The target was a DUF4160 domain-containing protein from Methylobacteriaceae: MGYARLPTVLRLGSLRVVIYPADHRPAHVHMIGDGNEAVFILGCPDGPIVLRENRGFAFATVRAIARDLAGHRAHLCESWRHIHG

The starting binder was a nanobody (VHH) of 122 residues: QVQLVESGGGLVQAGGSLRLSCAASGSIFSTHDMGWYRQAPGKQRELVAVIDTDGFPLYADSVEGRSTISSDNAKNTVYLQLSSLKPEDTAVYYCNAASSSARYGGGGEDYWGQGTQVTVSS

The two are predicted to dock like this:
Amino acid sequence: MGYARLPTVLRLGSLRVVIYPADHRPAHVHMIGDGNEAVFILGCPDGPIVLRENRGFAFATVRAIARDLAGHRAHLCESWRHIHG
Amino acid sequence: QVQLVESGGGLVQAGGSLRLSCAASGSIFSTHDMGWYRQAPGKQRELVAVIDTDGFPLYADSVEGRSTISSDNAKNTVYLQLSSLKPEDTAVYYCNAASSSARYGGGGEDYWGQGTQVTVSS
């Protein structure tokens, strides 16, 4: 049995925003694409977006991702809560 | 063409504070995101804090809650206030200006300062 779930909760251009069911607090997302990965803490509900880790993204890309994530934070925090309670 | 000059580094005891300044030789704050990066010996350069042209900041987890990035556009200067300093914060701190028109592809104009040493002793 088991229901396979796609962990992508949002797409930003060619990049996937991923919440894994097995991850733990604080609420965070994985940005995946172009052979790279970064982890951002969401700061739910009202805290700042924070860069936890960057593997391969250029600094300019990290900044752009963070700004776009902030624009989607309410949705992403809701998605985290739905998946992790 | 544009020069960035960092200042404010030095030797400080753990638990102390420093304010780093980065003066730009031209008016670039309306077109460039400003930021601070650091590199410890044997490590890759890492983001510390950046601020975009609209004033939106992004901090690294390692300094969140004890750092503040700000800019004074009239003086073409960006600041990084660090507090509760730890020996792990010891690094050369670099100022960066990156074109705000760069997006997910990277690229665009980048300027780097020469760096300022911050050394935190216990």

Residues are numbered sequentially along each chain, not by an antibody scheme. All structures and binding effects described here were computed, and none was measured.

The site comprised a target helix, running roughly from F59 to A70, and the strands beside it. Along the helix, binder D33 formed a salt bridge with target R63, and binder D52 and D54 did the same with target R67. Binder Y37 and W112 packed on target F59. On the strand side, binder L58 lay against target F40, I49 and V50, while the backbones of binder Y59 and D61 hydrogen-bonded to target L51. From CDR3, binder Y104 reached target L12, L15, A64 and I65 and hydrogen-bonded to target D68.

Each mutant was made from the current lead, initially the starting binder, and compared with it. All swaps were in the binder.

## Mutant 1: S99->E

For S99->E, the predicted outcome was essentially no change in affinity. Neither the serine nor the glutamate at this CDR3 position made steady contact with the target, so the added charge had no evident partner. The swap was not kept.

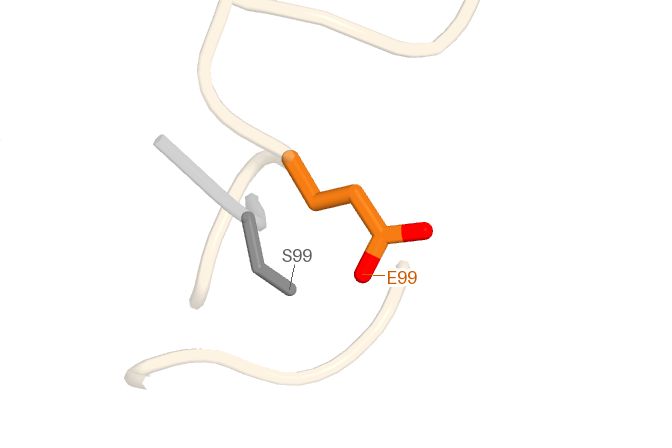
The S99->E swap, with the old side chain in gray and the new in orange; target residues, blue in these close-ups, were too distant to be drawn. These views use one predicted model apiece and draw its polar contacts as dashes; the text counts only contacts that most of the models share.

## Mutant 2: A98->E

A98->E was likely a setback for binding. In CDR3, A98 had only grazed target R63, whereas the glutamate formed a salt bridge with it and packed on target A60. The added contacts did not explain the loss. Possibly burying a carboxylate cost more than it returned, since binder D33 already paired with that arginine. The starting binder remained the lead.

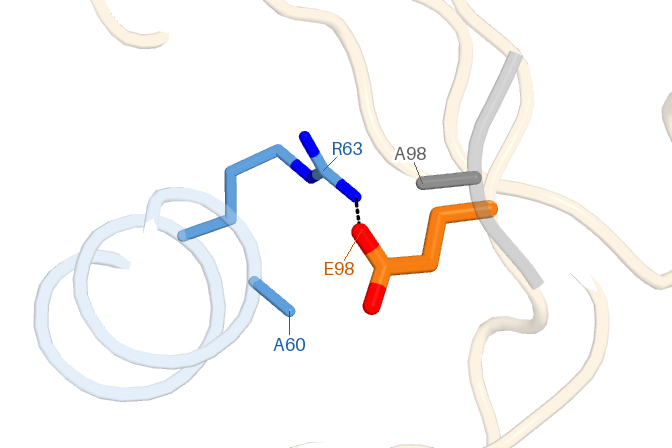
The A98->E swap beside target A60 and R63.

## Mutant 3: L58->F/A98->W

The predicted call on L58->F/A98->W was sharply reduced binding. The CDR2 leucine had fitted against target F40, I49, V50 and A66, and the alanine had sat at the edge of target R63. With aromatic rings at both positions, the complex could not be modelled reliably. Crowding was a plausible cause, though either ring could have been responsible. Both swaps were dropped.

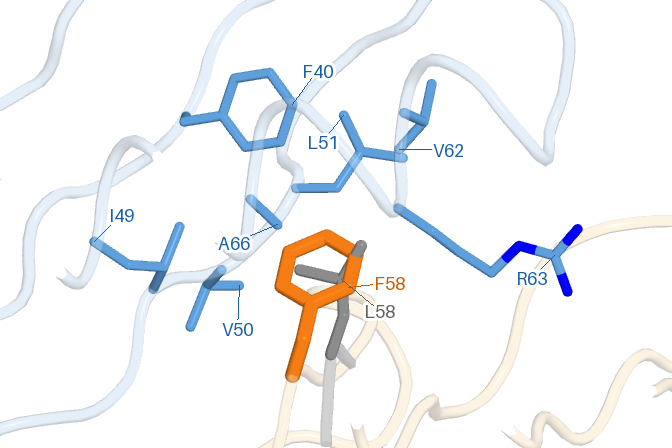
The L58->F swap among target F40, I49, V50, L51, V62, R63 and A66.

## Mutant 4: S101->P

The S101->P mutant was expected to bind the target more avidly than the current lead. The CDR3 serine had made no lasting contact, while the proline packed on target A60 and A64. Alanines leave a shallow, nonpolar face on a helix, which suits a compact ring. Proline also restricts the backbone and may have steadied the loop. This mutant became the lead.

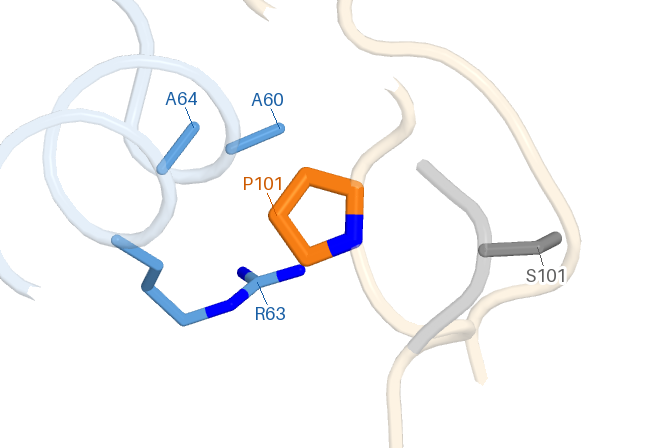
The S101->P swap near target A60, R63 and A64, with the old binder laid onto the new pose.

## Mutant 5: L58->F/A98->E

For L58->F/A98->E, the predicted outcome was a large loss of affinity. L58 had packed on target I49, V50 and A66, and A98 had brushed target R63, but the mutant gave no trustworthy binding geometry. A98->E alone had been a milder setback in the starting binder, so suspicion fell on the phenylalanine shared with mutant 3, although it was never tested alone. The lead was unchanged.

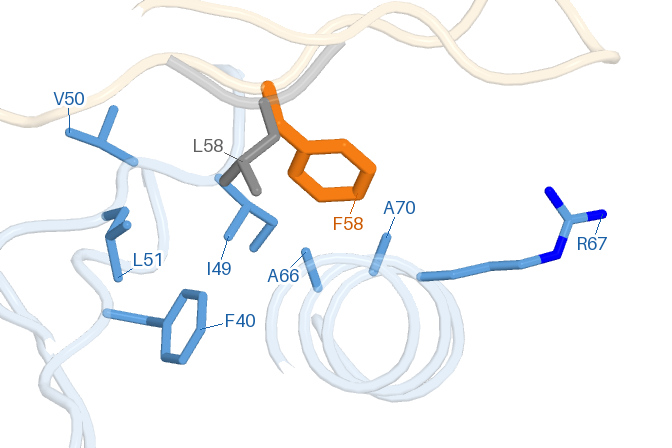
The L58->F swap near target F40, I49, V50, L51, A66, R67 and A70, with the mutant laid onto the earlier pose.

## Mutant 6: V50->F/G107->R

V50->F/G107->R was likely a major setback. At binder position 50, in CDR2, phenylalanine packed on target R63 as valine had. In CDR3, G107 had skimmed target A60, but the arginine found no partner. Binder L58 gained contact with target R63, while binder L47 lost target L51 and binder Y104 lost target L15. Added bulk may have shifted the fit, but the swaps could not be judged separately, and neither was kept.

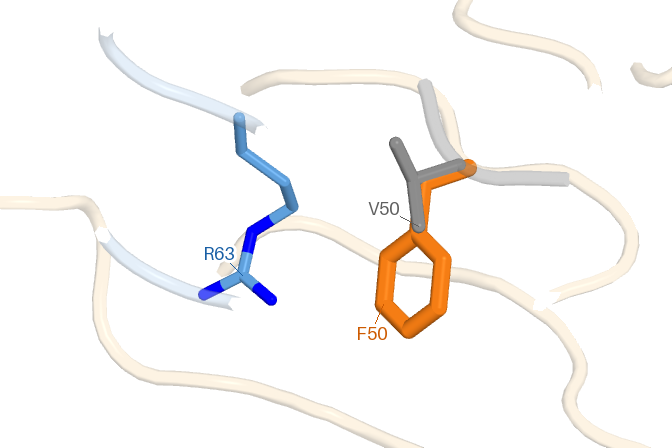
The binder's V50->F swap beside target R63.

## Mutant 7: S99->E/Y104->R

The predicted call on S99->E/Y104->R was enhanced binding. Binder position 99 hydrogen-bonded to target R63 through its backbone both before and after. Y104 had packed on target L12, L15, T61, A64 and I65 and hydrogen-bonded to target D68, and the arginine kept none of this.

Elsewhere, binder Y59 gained a backbone hydrogen bond with target I49, binder A102 packed on target R67, and binder L47 left target L51. These shifts did not readily explain a gain after so much packing was lost. Both swaps were carried forward.

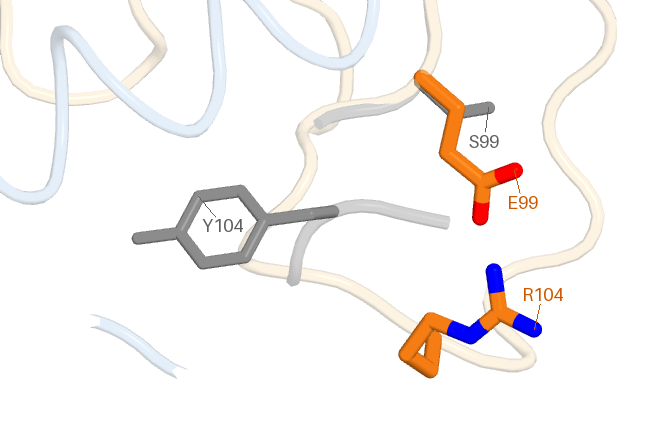
The Y104->R and S99->E swaps, with the old binder laid onto the new pose and no target residue close enough to draw.

## Mutant 8: R104->Y

The R104->Y mutant was expected to bind more tightly than the current lead. Where arginine had no steady contact, tyrosine packed on target L15, A64, I65 and D68 and hydrogen-bonded to that aspartate. An aromatic ring with a hydroxyl suits a hydrophobic patch with an acidic rim. Binder L47 regained target L51 and binder A102 settled on target R63 and A64, while binder Y59 lost target P48 and I49, and binder P101 lost target A64.

This new lead differed from mutant 4 only by S99->E. The glutamate therefore appeared helpful once P101 was present, and it probably accounted for the gain in mutant 7.

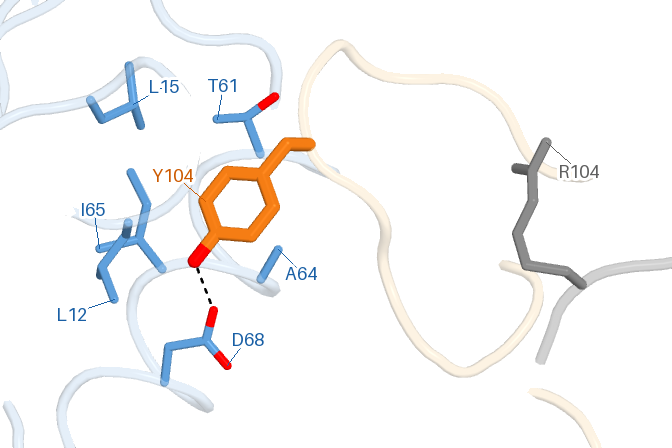
The R104->Y swap among target L12, L15, T61, A64, I65 and D68, with the old binder laid onto the new pose.

## Mutant 9: E99->Q/G108->V

For E99->Q/G108->V, both in CDR3, the predicted outcome was a loss of affinity. Glutamine, like glutamate, only grazed target R63, and neither residue at binder position 108 engaged the target. Binder A102 came away from target R63 and A64, and binder L47 from target L51. The lost charge or an altered loop shape could have been at fault. The lead stood.

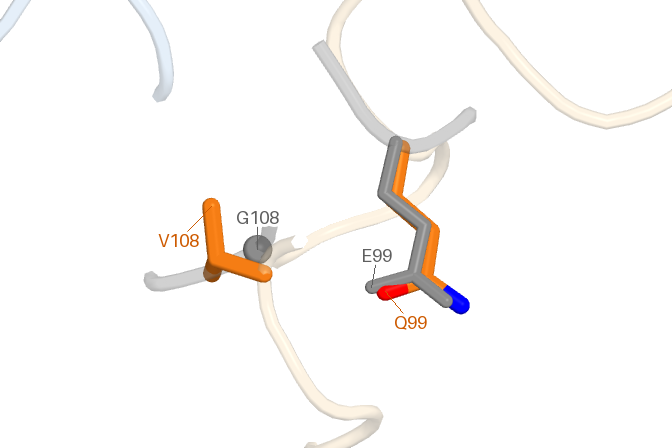
The E99->Q and G108->V swaps, with no target residue within drawing range.

## Mutant 10: P101->S/A102->G

P101->S/A102->G was likely a severe setback. Binder position 101 had no steady contact here as either residue, but glycine gave up the packing of A102 on target R63 and A64. Binder L58 also lost target F40, although binder Y37 gained a hydrogen bond to target R63 and binder D54 packed on target R67. Both swaps increase backbone freedom, so a looser CDR3 was a reasonable explanation. Neither was retained.

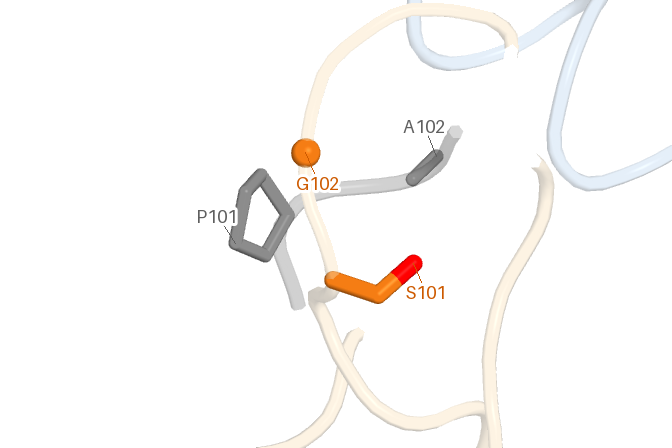
The A102->G and P101->S swaps, with the old binder laid onto the new pose and no target residue near enough to show.

## Mutant 11: G108->V

The predicted call on G108->V alone was reduced binding. Like the glycine, the valine stayed clear of the target. Binder A102 again lost target R63 and A64, while binder P101 picked up target A64 and binder F56 picked up target I49. In this loop sequence, valine apparently changed how CDR3 sat without adding a contact of its own. It could thus have explained the loss in mutant 9. The lead kept G108.

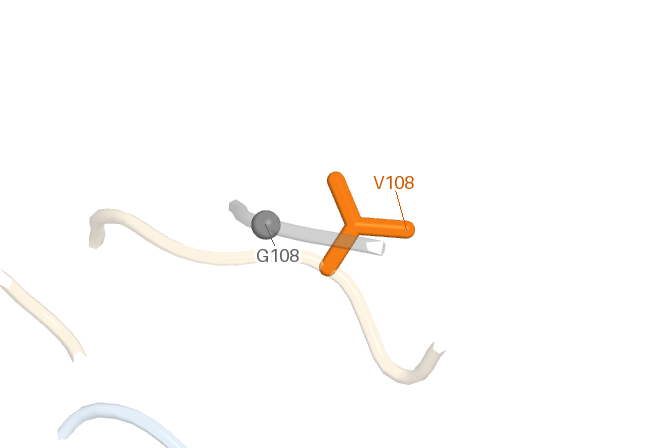
The G108->V swap, with no target residue close enough to draw.

## Mutant 12: G107->S

The G107->S mutant was expected to bind less avidly than the current lead. Neither residue held a contact with the target, but binder Y104 stopped packing on target D68. Glycine permits backbone angles that other residues disfavor, and the loop may have needed them here, which would also fit the arginine in mutant 6. The swap was discarded.

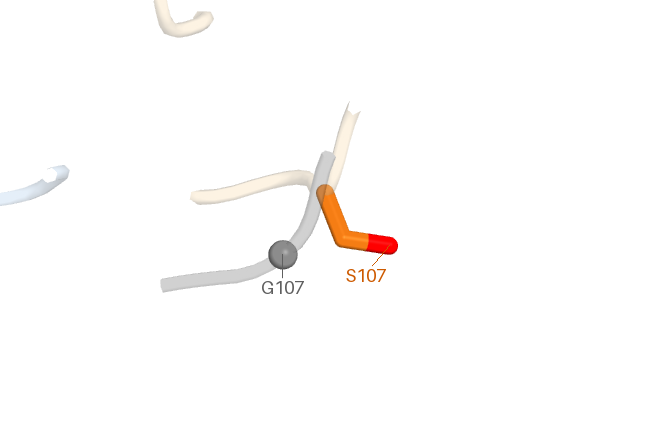
The G107->S swap, with no target residue within drawing range.

## Mutant 13: G55->D/E99->Q/G108->V

For G55->D/E99->Q/G108->V, the predicted outcome was lower affinity. Binder positions 55, in CDR2, and 108 were out of contact before and after, and position 99 still only brushed target R63. Binder F56 and L58 gained target I49 and L51, respectively, but binder A102 lost target R63 and A64, and binder Y104 lost its packing on target D68. The result resembled mutant 9, revealing no clear effect of the aspartate. The lead did not change.

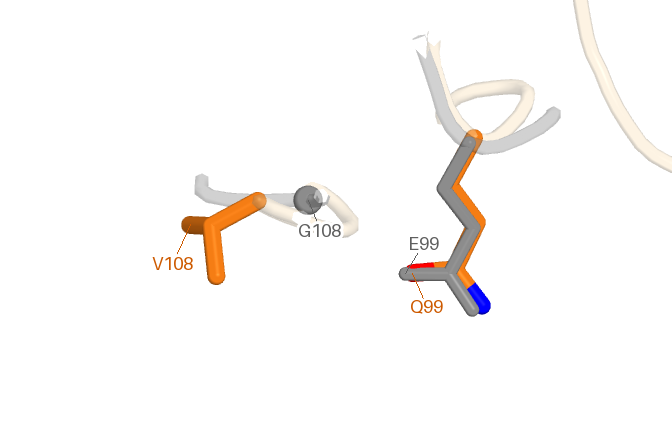
The E99->Q and G108->V swaps, with no target residue near enough to show.

## Mutant 14: D110->S

D110->S was likely a wash. Neither side chain at this position late in CDR3 made steady contact with the target, suggesting that its charge mattered little to binding. The lead kept the aspartate.

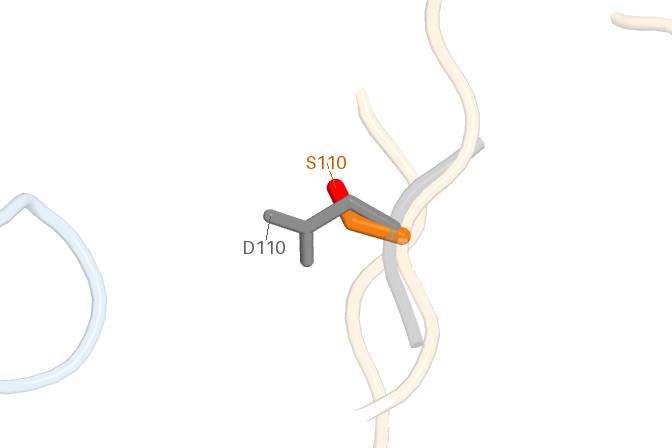
The D110->S swap, with no target residue close enough to draw.

## Mutant 15: T53->Y/P101->V

The predicted call on T53->Y/P101->V was greatly reduced binding. Neither binder position 53, in CDR2, nor position 101 held a target contact before or after, yet binder A102 lost target R63 and A64. As in mutant 10, removing the proline may have loosened CDR3, although the tyrosine could have contributed. Both swaps were set aside.

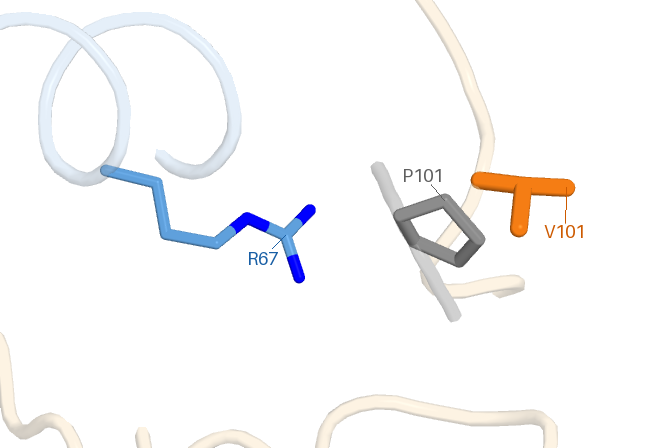
The P101->V swap near target R67.

## Mutant 16: D33->S/F56->P/Y104->M

The D33->S/F56->P/Y104->M mutant was expected to bind far more weakly than the current lead. In CDR1, serine could not replace the salt bridge to target R63. In CDR2, proline lost the packing of F56 on target A70. Methionine reproduced neither the packing of Y104 nor its hydrogen bond to target D68, and binder A102 also left the helix. New packing of binder D54 on target R67 and binder L58 on target L51 evidently did not compensate. The loss could not be divided among the swaps, and none was kept.

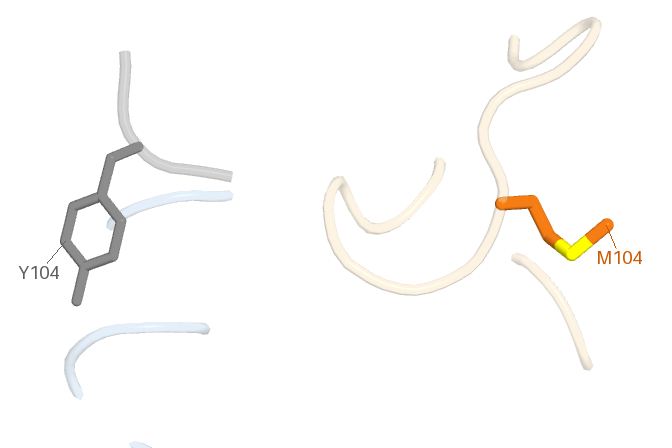
The Y104->M swap, with the old binder laid onto the new pose and no target residue within drawing range.

## Mutant 17: P57->I/R103->G/G108->V

For P57->I/R103->G/G108->V, the predicted outcome was a gain of affinity. Binder position 57, in CDR2, stayed out of contact. In CDR3, R103 had skimmed target A60, T61 and A64, while glycine grazed only A64, and V108 now packed on target A60. Binder L47 gained target F59, binder L58 gained target L51, and the backbone of binder E99 hydrogen-bonded to target R63. Binder A102 lost target R63 and A64, so that packing was not essential.

Since G108->V alone had been unfavorable, its companions must have mattered to the prediction. Perhaps glycine at 103 let the loop bring the valine onto the helix, but no mutant isolated that effect. All three swaps were kept.

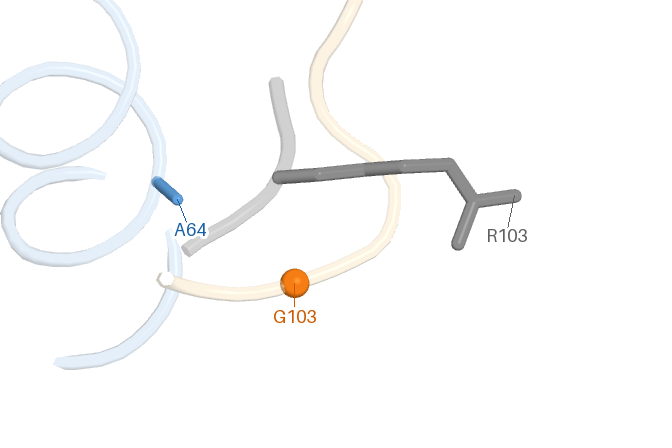
The R103->G swap beside target A64.

## What the target wanted

Mutant 17 was the best design overall. It carried P57->I/S99->E/S101->P/R103->G/G108->V and was predicted to bind far better than the starting binder, with a confidently modelled interface.

Its sequence was: QVQLVESGGGLVQAGGSLRLSCAASGSIFSTHDMGWYRQAPGKQRELVAVIDTDGFILYADSVEGRSTISSDNAKNTVYLQLSSLKPEDTAVYYCNAAESPAGYGGGVEDYWGQGTQVTVSS

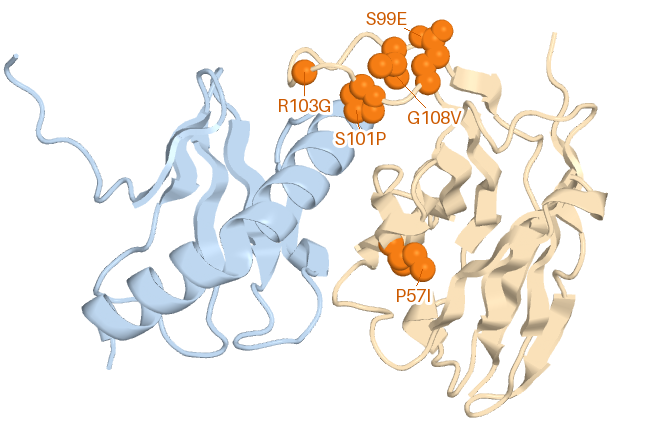
The final complex, with the target in pale blue, the binder in pale orange and the side chains that differ from the start as orange spheres.

The predictions favored designs that met the helix's arginines with acids: binder D33 for target R63, and binder D52 and D54 for target R67. Hydrophobic binder residues covered the neighboring surface, with Y37, L47 and W112 on target F59, F56 near target A70, and L58 on target F40, I49, V50, L51 and A66. Binder Y59 and D61 held target L51 through backbone hydrogen bonds. Most of these contacts persisted from the start without being tested individually.

In CDR3, the predictions favored tyrosine at binder position 104, covering target L12, L15, A64 and I65 and hydrogen-bonding to target D68. They also favored proline at 101 against target A60 and A64, glutamate at 99 alongside that proline, and glycine at 107. Valine at 108, against target A60, was favored only together with binder I57 and G103.

They disfavored an extra acid at binder position 98, replacement of binder Y104, and combinations that removed P101 or put aromatic rings at binder positions 50, 58 or 98. Overall, the models preferred compact nonpolar side chains against the helix's alanines, on a loop shaped to present them.